Nanobody substitutions against a polymerase beta nucleotidyltransferase domain

The target was a polymerase beta nucleotidyltransferase domain-containing protein from candidate-phyla bacteria, possibly just one domain of it.

Target sequence: MAKMPQRSNVRKISLFGSRLHGDFSDTSDIDLLLELAEPVGYFELVRMQDYFEESLGEKVDLVEPEALSKYFRSQVLAEAEPIYEG

Starting nanobody: QVQLVESGGGLVQAGGSLRLSCAASERDLGLYTLGWFRQAPGKEREFVAAIQWLTGKTDYADSVKGRFTISRDNNKNTISLQMNSLKPEDTAVYYCAAQELGGTDRDPGDYDHWGQGTQVTVSS

Computed backbone of the complex, before any changes:
């Protein structure tokens, strides 16, 4: 059984973006908001993104809150739907 | 912890239909695959169907494909199994099961949470 990389470091994962709001493009990436207890490096973020893409069978955009546009960050955080809490 | 409760089993004539339901207690099912397994007397538990909660992707055992349909209901945190064109060979205890992402759909050893089971009996 393969497990999510950094599982003990993940506080929360939430769905946001087009899949949350009912936009029905089958070609849309799945946008996941990733909240970590401790920061990780870029290569570890890529490994985490690859895990989700392999497990879900769809393209995934894995985003930390700090990478969100400051103009939309508060709205995204308020509207995102939790799908995992560590 | 995920707790799973099946319902909808019963006795039905061959060629008939039943719909099973499984209620899940977990608030956030988004990183789970839920599935149905069945076990006939004297046999090993076998895979029937699975659904990945977040994407809606499904997998079916060859023996039930085209006859059974697995579905999910986000509002009720349930999955269902619609069983059509039932055969006596479908007689078994049906179990709802759940696993986090990363396992295989068809291996019962990858599922960490199991219901108590519901009996389905298909008479000739």
């Amino acid at each position: 059984m393969a497990k999510m990389p950094q599982r003990s470091n993940v506080r929360k994962i939430s769905l946001f973006g087009s899949r949350l709001h009912g936009d029905f493009s089958d070609t849309s990436d799945i946008d996941l908001l990733l909240e970590l207890a401790e920061p990780v490096g870029y290569f570890e973020l890529v490994r985490m993104q690859d895990y989700f893409e392999e497990s879900l069978g769809e393209k995934v955009d894995l985003v930390e809150p700090e990478a969100l546009s400051k103009y939309f960050r508060s709205q995204v955080l308020a509207e995102a739907e939790p799908i995992y809490e560590g | 912890q995920v707790q799973l409760v099946e319902s909808g089993g019963g006795l039905v004539q061959a060629g008939g239909s039943l719909r099973l339901s499984c209620a899940a207690s977990e608030r956030d099912l988004g990183l789970y695959t839920l599935g149905w397994f069945r076990q006939a007397p004297g046999k090993e538990r076998e895979f029937v169907a699975a659904i990945q909660w977040l994407t809606g992707k499904t997998d079916y055992a060859d023996s039930v494909k085209g006859r059974f349909t697995i579905s999910r209901d986000n509002n009720k945190n349930t999955i269902s199994l619609q069983m059509n064109s039932l055969k006596p060979e479908d007689t078994a205890v049906y179990y709802c099961a759940a696993q986090e992402l990363g396992g295989t759909d068809r291996d019962p050893g990858d599922y960490d949470h199991w219901g108590q089971g519901t009996q389905v009996t298909v008479s000739s």

Both chains are numbered sequentially, without an antibody numbering scheme. The target's site comprised a helix bearing Y51, F52, S55 and L56, the following loop with E58, strand residues including E81 through E85, and the N-terminal stretch from M1 to R7.

All structures and outcomes here were computed rather than measured, so every verdict on binding is a prediction. Each candidate was made from the best design so far, called the template, and compared with it. Substitutions always refer to the nanobody.

Candidate 1. D28I/L101V improved the modelled interface and became the template. In CDR1, D28 had lain against target P82 and I83, close to the like-charged E85; I28 made no lasting contact. In CDR3, V101 packed on target Y51, while G102 took over the backbone hydrogen bond L101 had made to that residue. The nanobody's L31 also gained a backbone hydrogen bond with target I83. Relief of charge repulsion may have helped, but neither substitution was tested alone.

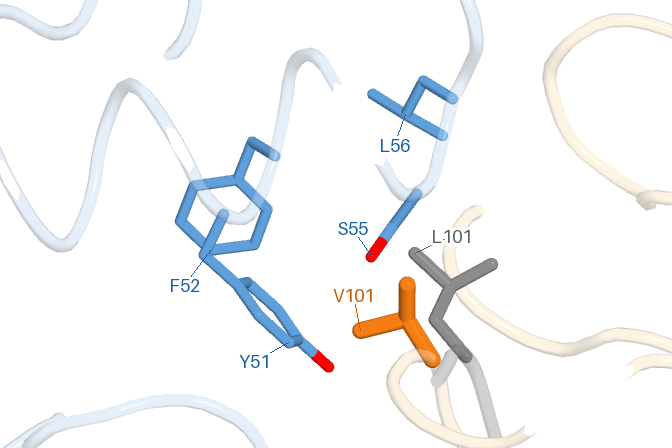
L101V beside target Y51, F52, S55 and L56, with the old side chain gray, the new one orange and target residues blue. The close-ups each come from a single predicted structure, whose polar contacts are dashed; the text goes by what most predictions agree on, which may be fewer bonds.

Candidate 2. With L54R/T55L/G102E, the modelled interface deteriorated sharply, and no reliable pose emerged. In CDR2, L54 and T55 had both rested on target L56, and L54 also on target F24. Placing charge near such nonpolar surface may have been costly, though the three effects could not be separated.

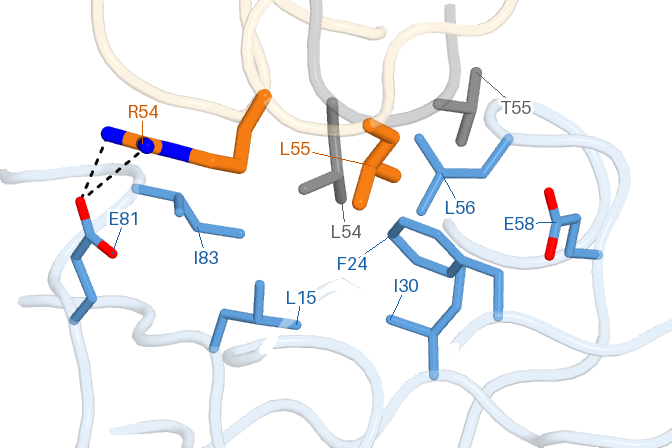
L54R/T55L near target F24, I30, L56 and E58.

Candidate 3. L29S, in CDR1, made the modelled interface deteriorate. Leucine had packed on target I83 and Y84. Serine still touched I83 and hydrogen-bonded to its backbone, but no longer reached Y84, and the nanobody's L31 lost its backbone bond. The new polar contact apparently did not repay those losses.

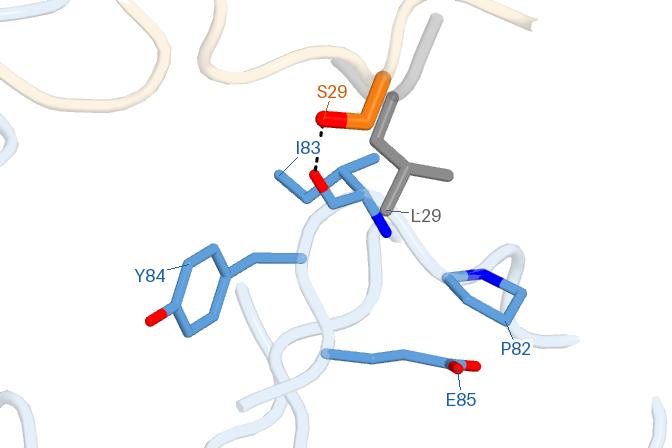
L29S beside target P82, I83, Y84 and E85.

Candidate 4. Q52L/T55V left the modelled interface essentially unchanged, so the template stayed. In CDR2, L52 packed on target L56 just as glutamine had. V55 only grazed that residue and others nearby, while the nanobody's L54 gained contact with target I83.

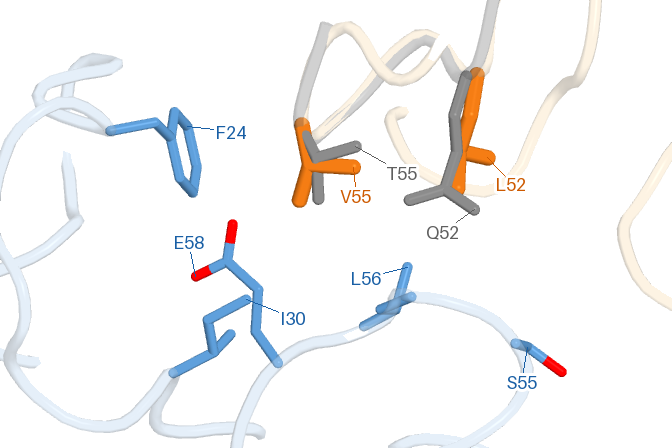
Q52L/T55V near target F24, I30, S55, L56 and E58.

Candidate 5. On T55V alone, the modelled interface improved, and the substitution was kept. Threonine had packed on target L56; valine packed on both L56 and E58. The nanobody's K57 also settled against target L56 and hydrogen-bonded to the backbone of target S55. Exchanging a hydroxyl for a methyl plausibly suited this leucine-centred patch, and Q52L may have cancelled that benefit in candidate 4.

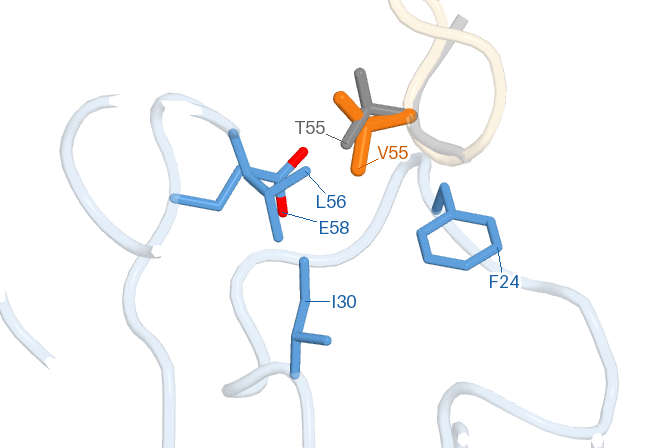
T55V beside target F24, I30, L56 and E58.

Candidate 6. E100Q/V101I caused the modelled interface to deteriorate. In CDR3, E100 had only brushed target R7 and Y84, and Q100 packed on Y84. I101 reached target F52 and S55 but gave up valine's contacts with M4 and R7, while the nanobody's K57 left target L56. Either the lost charge or the larger side chain could have been responsible.

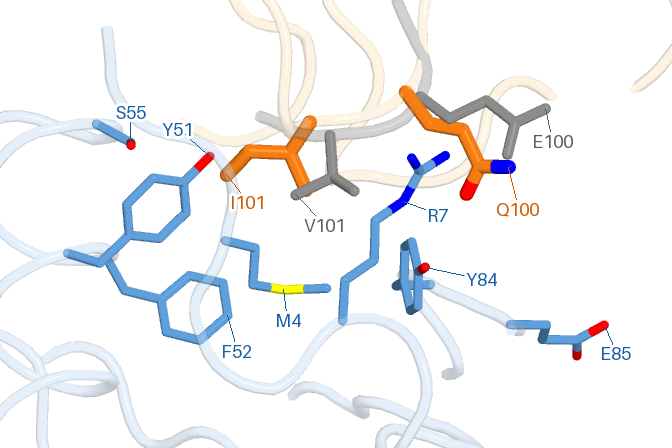
E100Q/V101I among target M4, R7, Y51, F52 and Y84.

Candidate 7. For L29I/G102L, the modelled interface deteriorated. I29 held target I83 but not Y84. L102 kept the backbone bond to target Y51 and added packing on S55 and L56, yet the nanobody's V101 and K57 lost contact with target Y51 and L56, respectively. The added bulk may have displaced existing contacts.

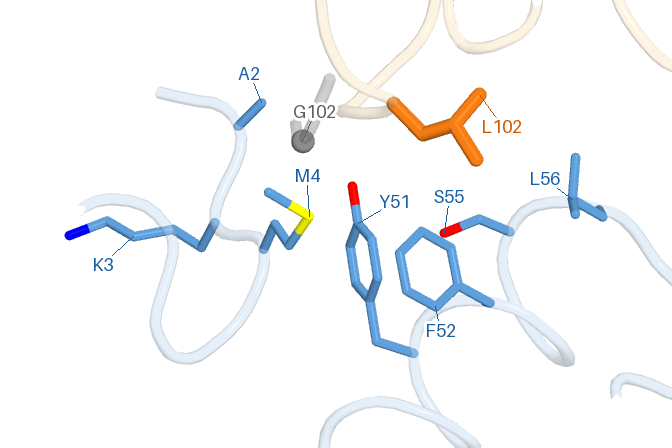
G102L beside target Y51, F52, S55 and L56.

Candidate 8. G30F/L31W, both in CDR1, brought a severe deterioration of the modelled interface. Both original residues had made backbone hydrogen bonds with target I83. These vanished as the pose shifted: F30 packed on I83, and W31 left I83 and Y84 to lie on target Y51, F52 and L56. The salt bridge from nanobody R27 to target E81 also broke. The aromatic pair probably could not fit with the loop held against the strand.

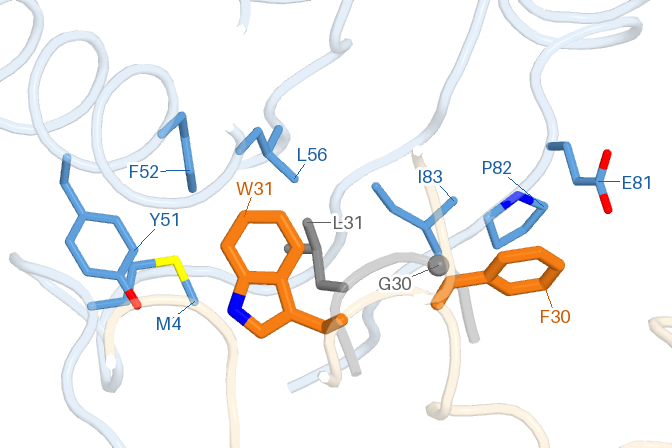
G30F/L31W near target Y51, F52, L56, E81 and I83.

Candidate 9. P108E made no appreciable difference to the modelled interface and was not kept. Neither proline nor glutamate at this CDR3 position touched the target consistently, which probably explained the tolerance.

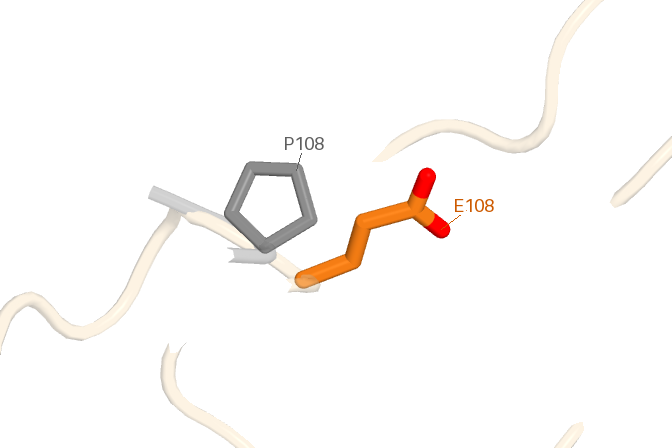
P108E, with no target residue close enough to be drawn.

Candidate 10. With L54Y/D110S, the modelled interface deteriorated greatly. L54 had made only glancing contacts, whereas Y54 packed on target L15 and I30 and hydrogen-bonded to the backbone of R19. Nanobody E100 gained a salt bridge with target R7, but Q52 and K57 both came off target L56. Position 110, in CDR3, had no persistent contact either way. Tyrosine may have pulled CDR2 from the helix, although it was not tested alone.

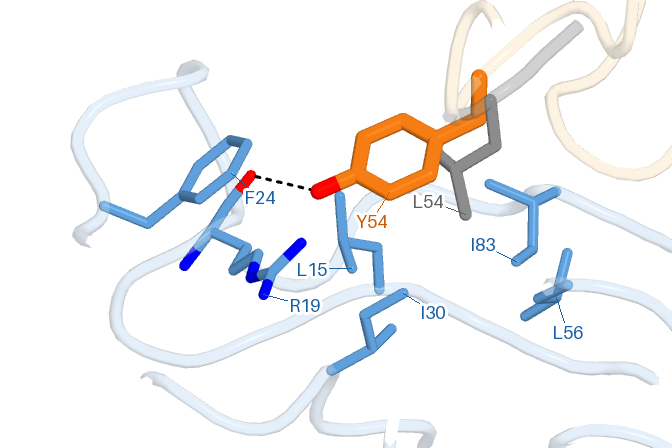
L54Y among target L15, R19, F24, I30 and L56.

Candidate 11. G30F by itself made the modelled interface deteriorate drastically, leaving no trustworthy pose. Glycine had hydrogen-bonded backbone to backbone with target I83, an approach that may require its small size or conformational freedom. This substitution could have been enough to explain candidate 8.

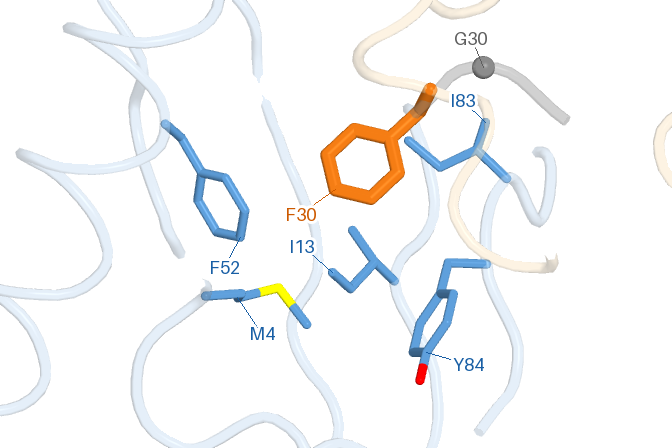
G30F near target I13, F52, I83 and Y84.

Candidate 12. Under G30R/G102V/D110I, the modelled interface deteriorated. R30 traded glycine's backbone bond for packing on target I83 and a salt bridge with E81. V102 added contacts along the target helix, and I110 reached target M1. As in candidate 7, however, nanobody V101 and K57 lost packing, suggesting again that a side chain at 102 crowded other residues.

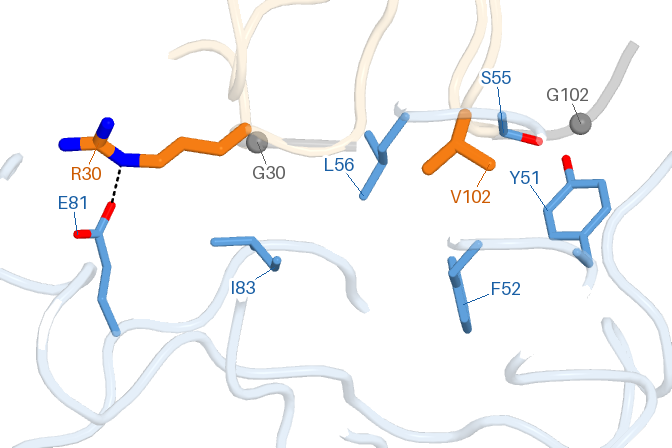
G30R/G102V near target Y51, F52, L56, E81 and I83, with the old nanobody laid onto the new pose.

Candidate 13. L29Y led the modelled interface to deteriorate. Tyrosine lay along target P82, I83 and E85 but missed Y84. Serine and isoleucine had missed it too, so leucine's advantage may have been a shape that bridged I83 and Y84.

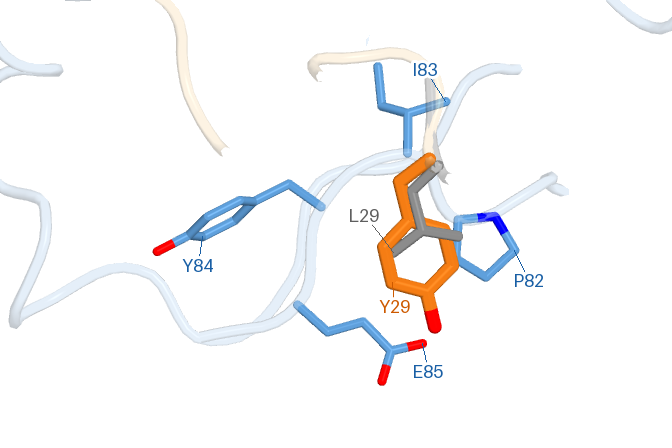
L29Y beside target P82, I83, Y84 and E85.

Candidate 14. After G30T/L31F/L54M, the modelled interface deteriorated steeply, and no pose could be assigned with confidence. The substitutions replaced both CDR1 residues that had bonded to the backbone of target I83, plus the lightly engaged L54. Disruption of that pairing was a plausible cause, but no single substitution could be blamed.

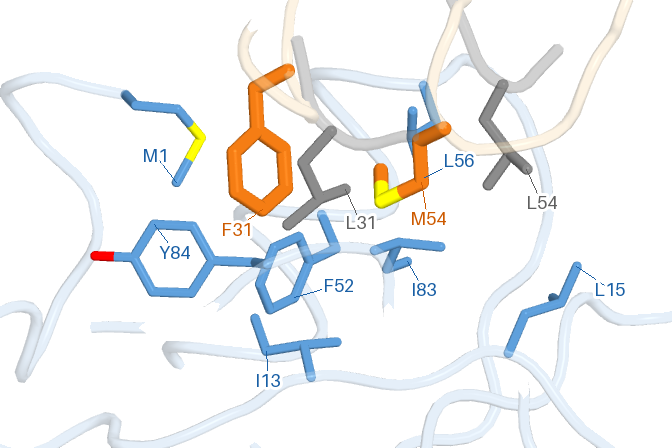
L31F/L54M near target L15, F52, L56, I83 and Y84.

Candidate 15. With G103W/D105E/R106K, all in CDR3, the modelled interface improved, giving a new template. G103 had scarcely touched the target, whereas W103 packed on target S55. Nanobody L31 gained target L56, and V101 lost target R7. Positions 105 and 106 had no regular contacts before or after, so the broad tryptophan ring was the likeliest contributor, though it was never isolated.

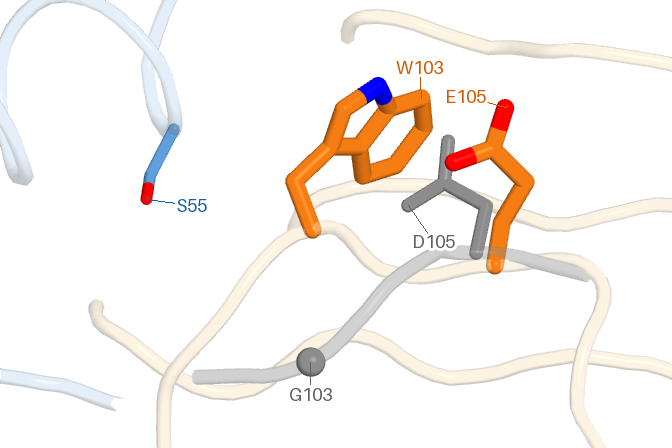
G103W/D105E with target S55, the old nanobody laid onto the new pose.

Candidate 16. V55T/V101L restored two starting residues, and the modelled interface deteriorated substantially. T55 only skimmed target L56, and nanobody K57 lost its packing there along with its backbone bonds to target E54 and S55. L101 regained target R7 and exchanged packing on Y51 for a backbone bond. The CDR2 losses agreed with candidate 5, though the share due to L101 was unknown.

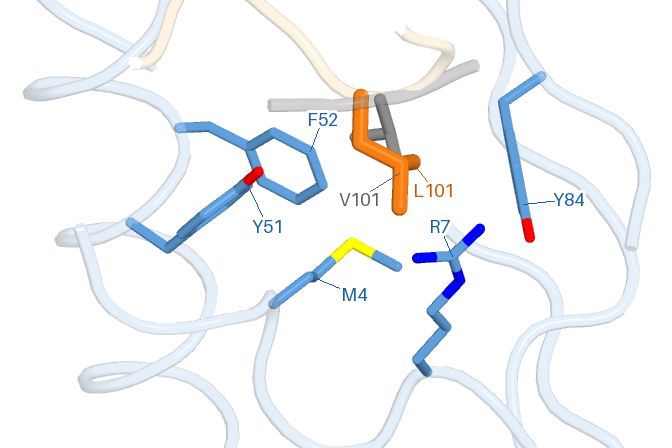
V101L among target M4, R7, Y51, F52 and Y84.

Candidate 17. Y32M/T104N improved the modelled interface, and both were kept. Position 32, in CDR1, made no sustained contact with either side chain. In CDR3, N104 packed on target M1, which threonine had not held. Meanwhile, nanobody K57 lost its bond to target E54, and V101 left target Y51. These contacts did not clearly explain the gain.

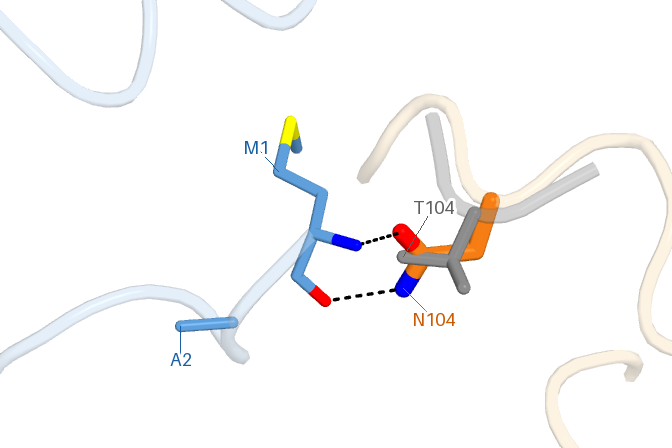
T104N beside target M1 and A2.

Candidate 17 was the best design overall, carrying D28I/Y32M/T55V/L101V/G103W/T104N/D105E/R106K. Its modelled interface was confidently predicted and greatly improved over the start.

Final nanobody: QVQLVESGGGLVQAGGSLRLSCAASERILGLMTLGWFRQAPGKEREFVAAIQWLVGKTDYADSVKGRFTISRDNNKNTISLQMNSLKPEDTAVYYCAAQEVGWNEKDPGDYDHWGQGTQVTVSS

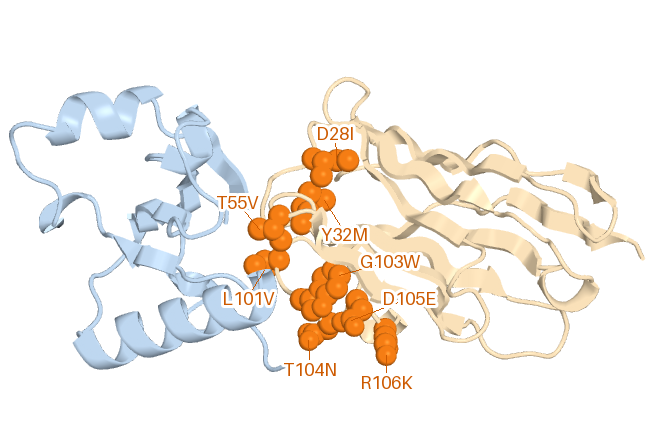
The final complex, with the target pale blue, the nanobody pale orange and side chains differing from the start as orange spheres.

Against this target, the predictions favored a CDR1 lying close along the strand: leucine at 29 spanning target I83 and Y84, glycine at 30, and leucine at 31, bonded to the I83 backbone and packed on target I13, F52, L56, I83 and Y84. Nanobody R27 supplied a salt bridge to target E81.

In CDR2, they favored nonpolar valine at 55, joining Q52 and K57 around target L56. In CDR3, the favored combination had compact valine at 101 against target M4 and Y84, glycine at 102, tryptophan at 103 on target S55, and asparagine at 104 on target M1.

The predictions argued against replacing L29 or putting bulk at 30. Less firmly, because these changes came in combinations, they disfavored aromatics at 31, replacements for L54, side chains at 102, and an acid at 28 near target E85. New contacts seldom paid when they cost the existing hold on target I83, Y84 or L56.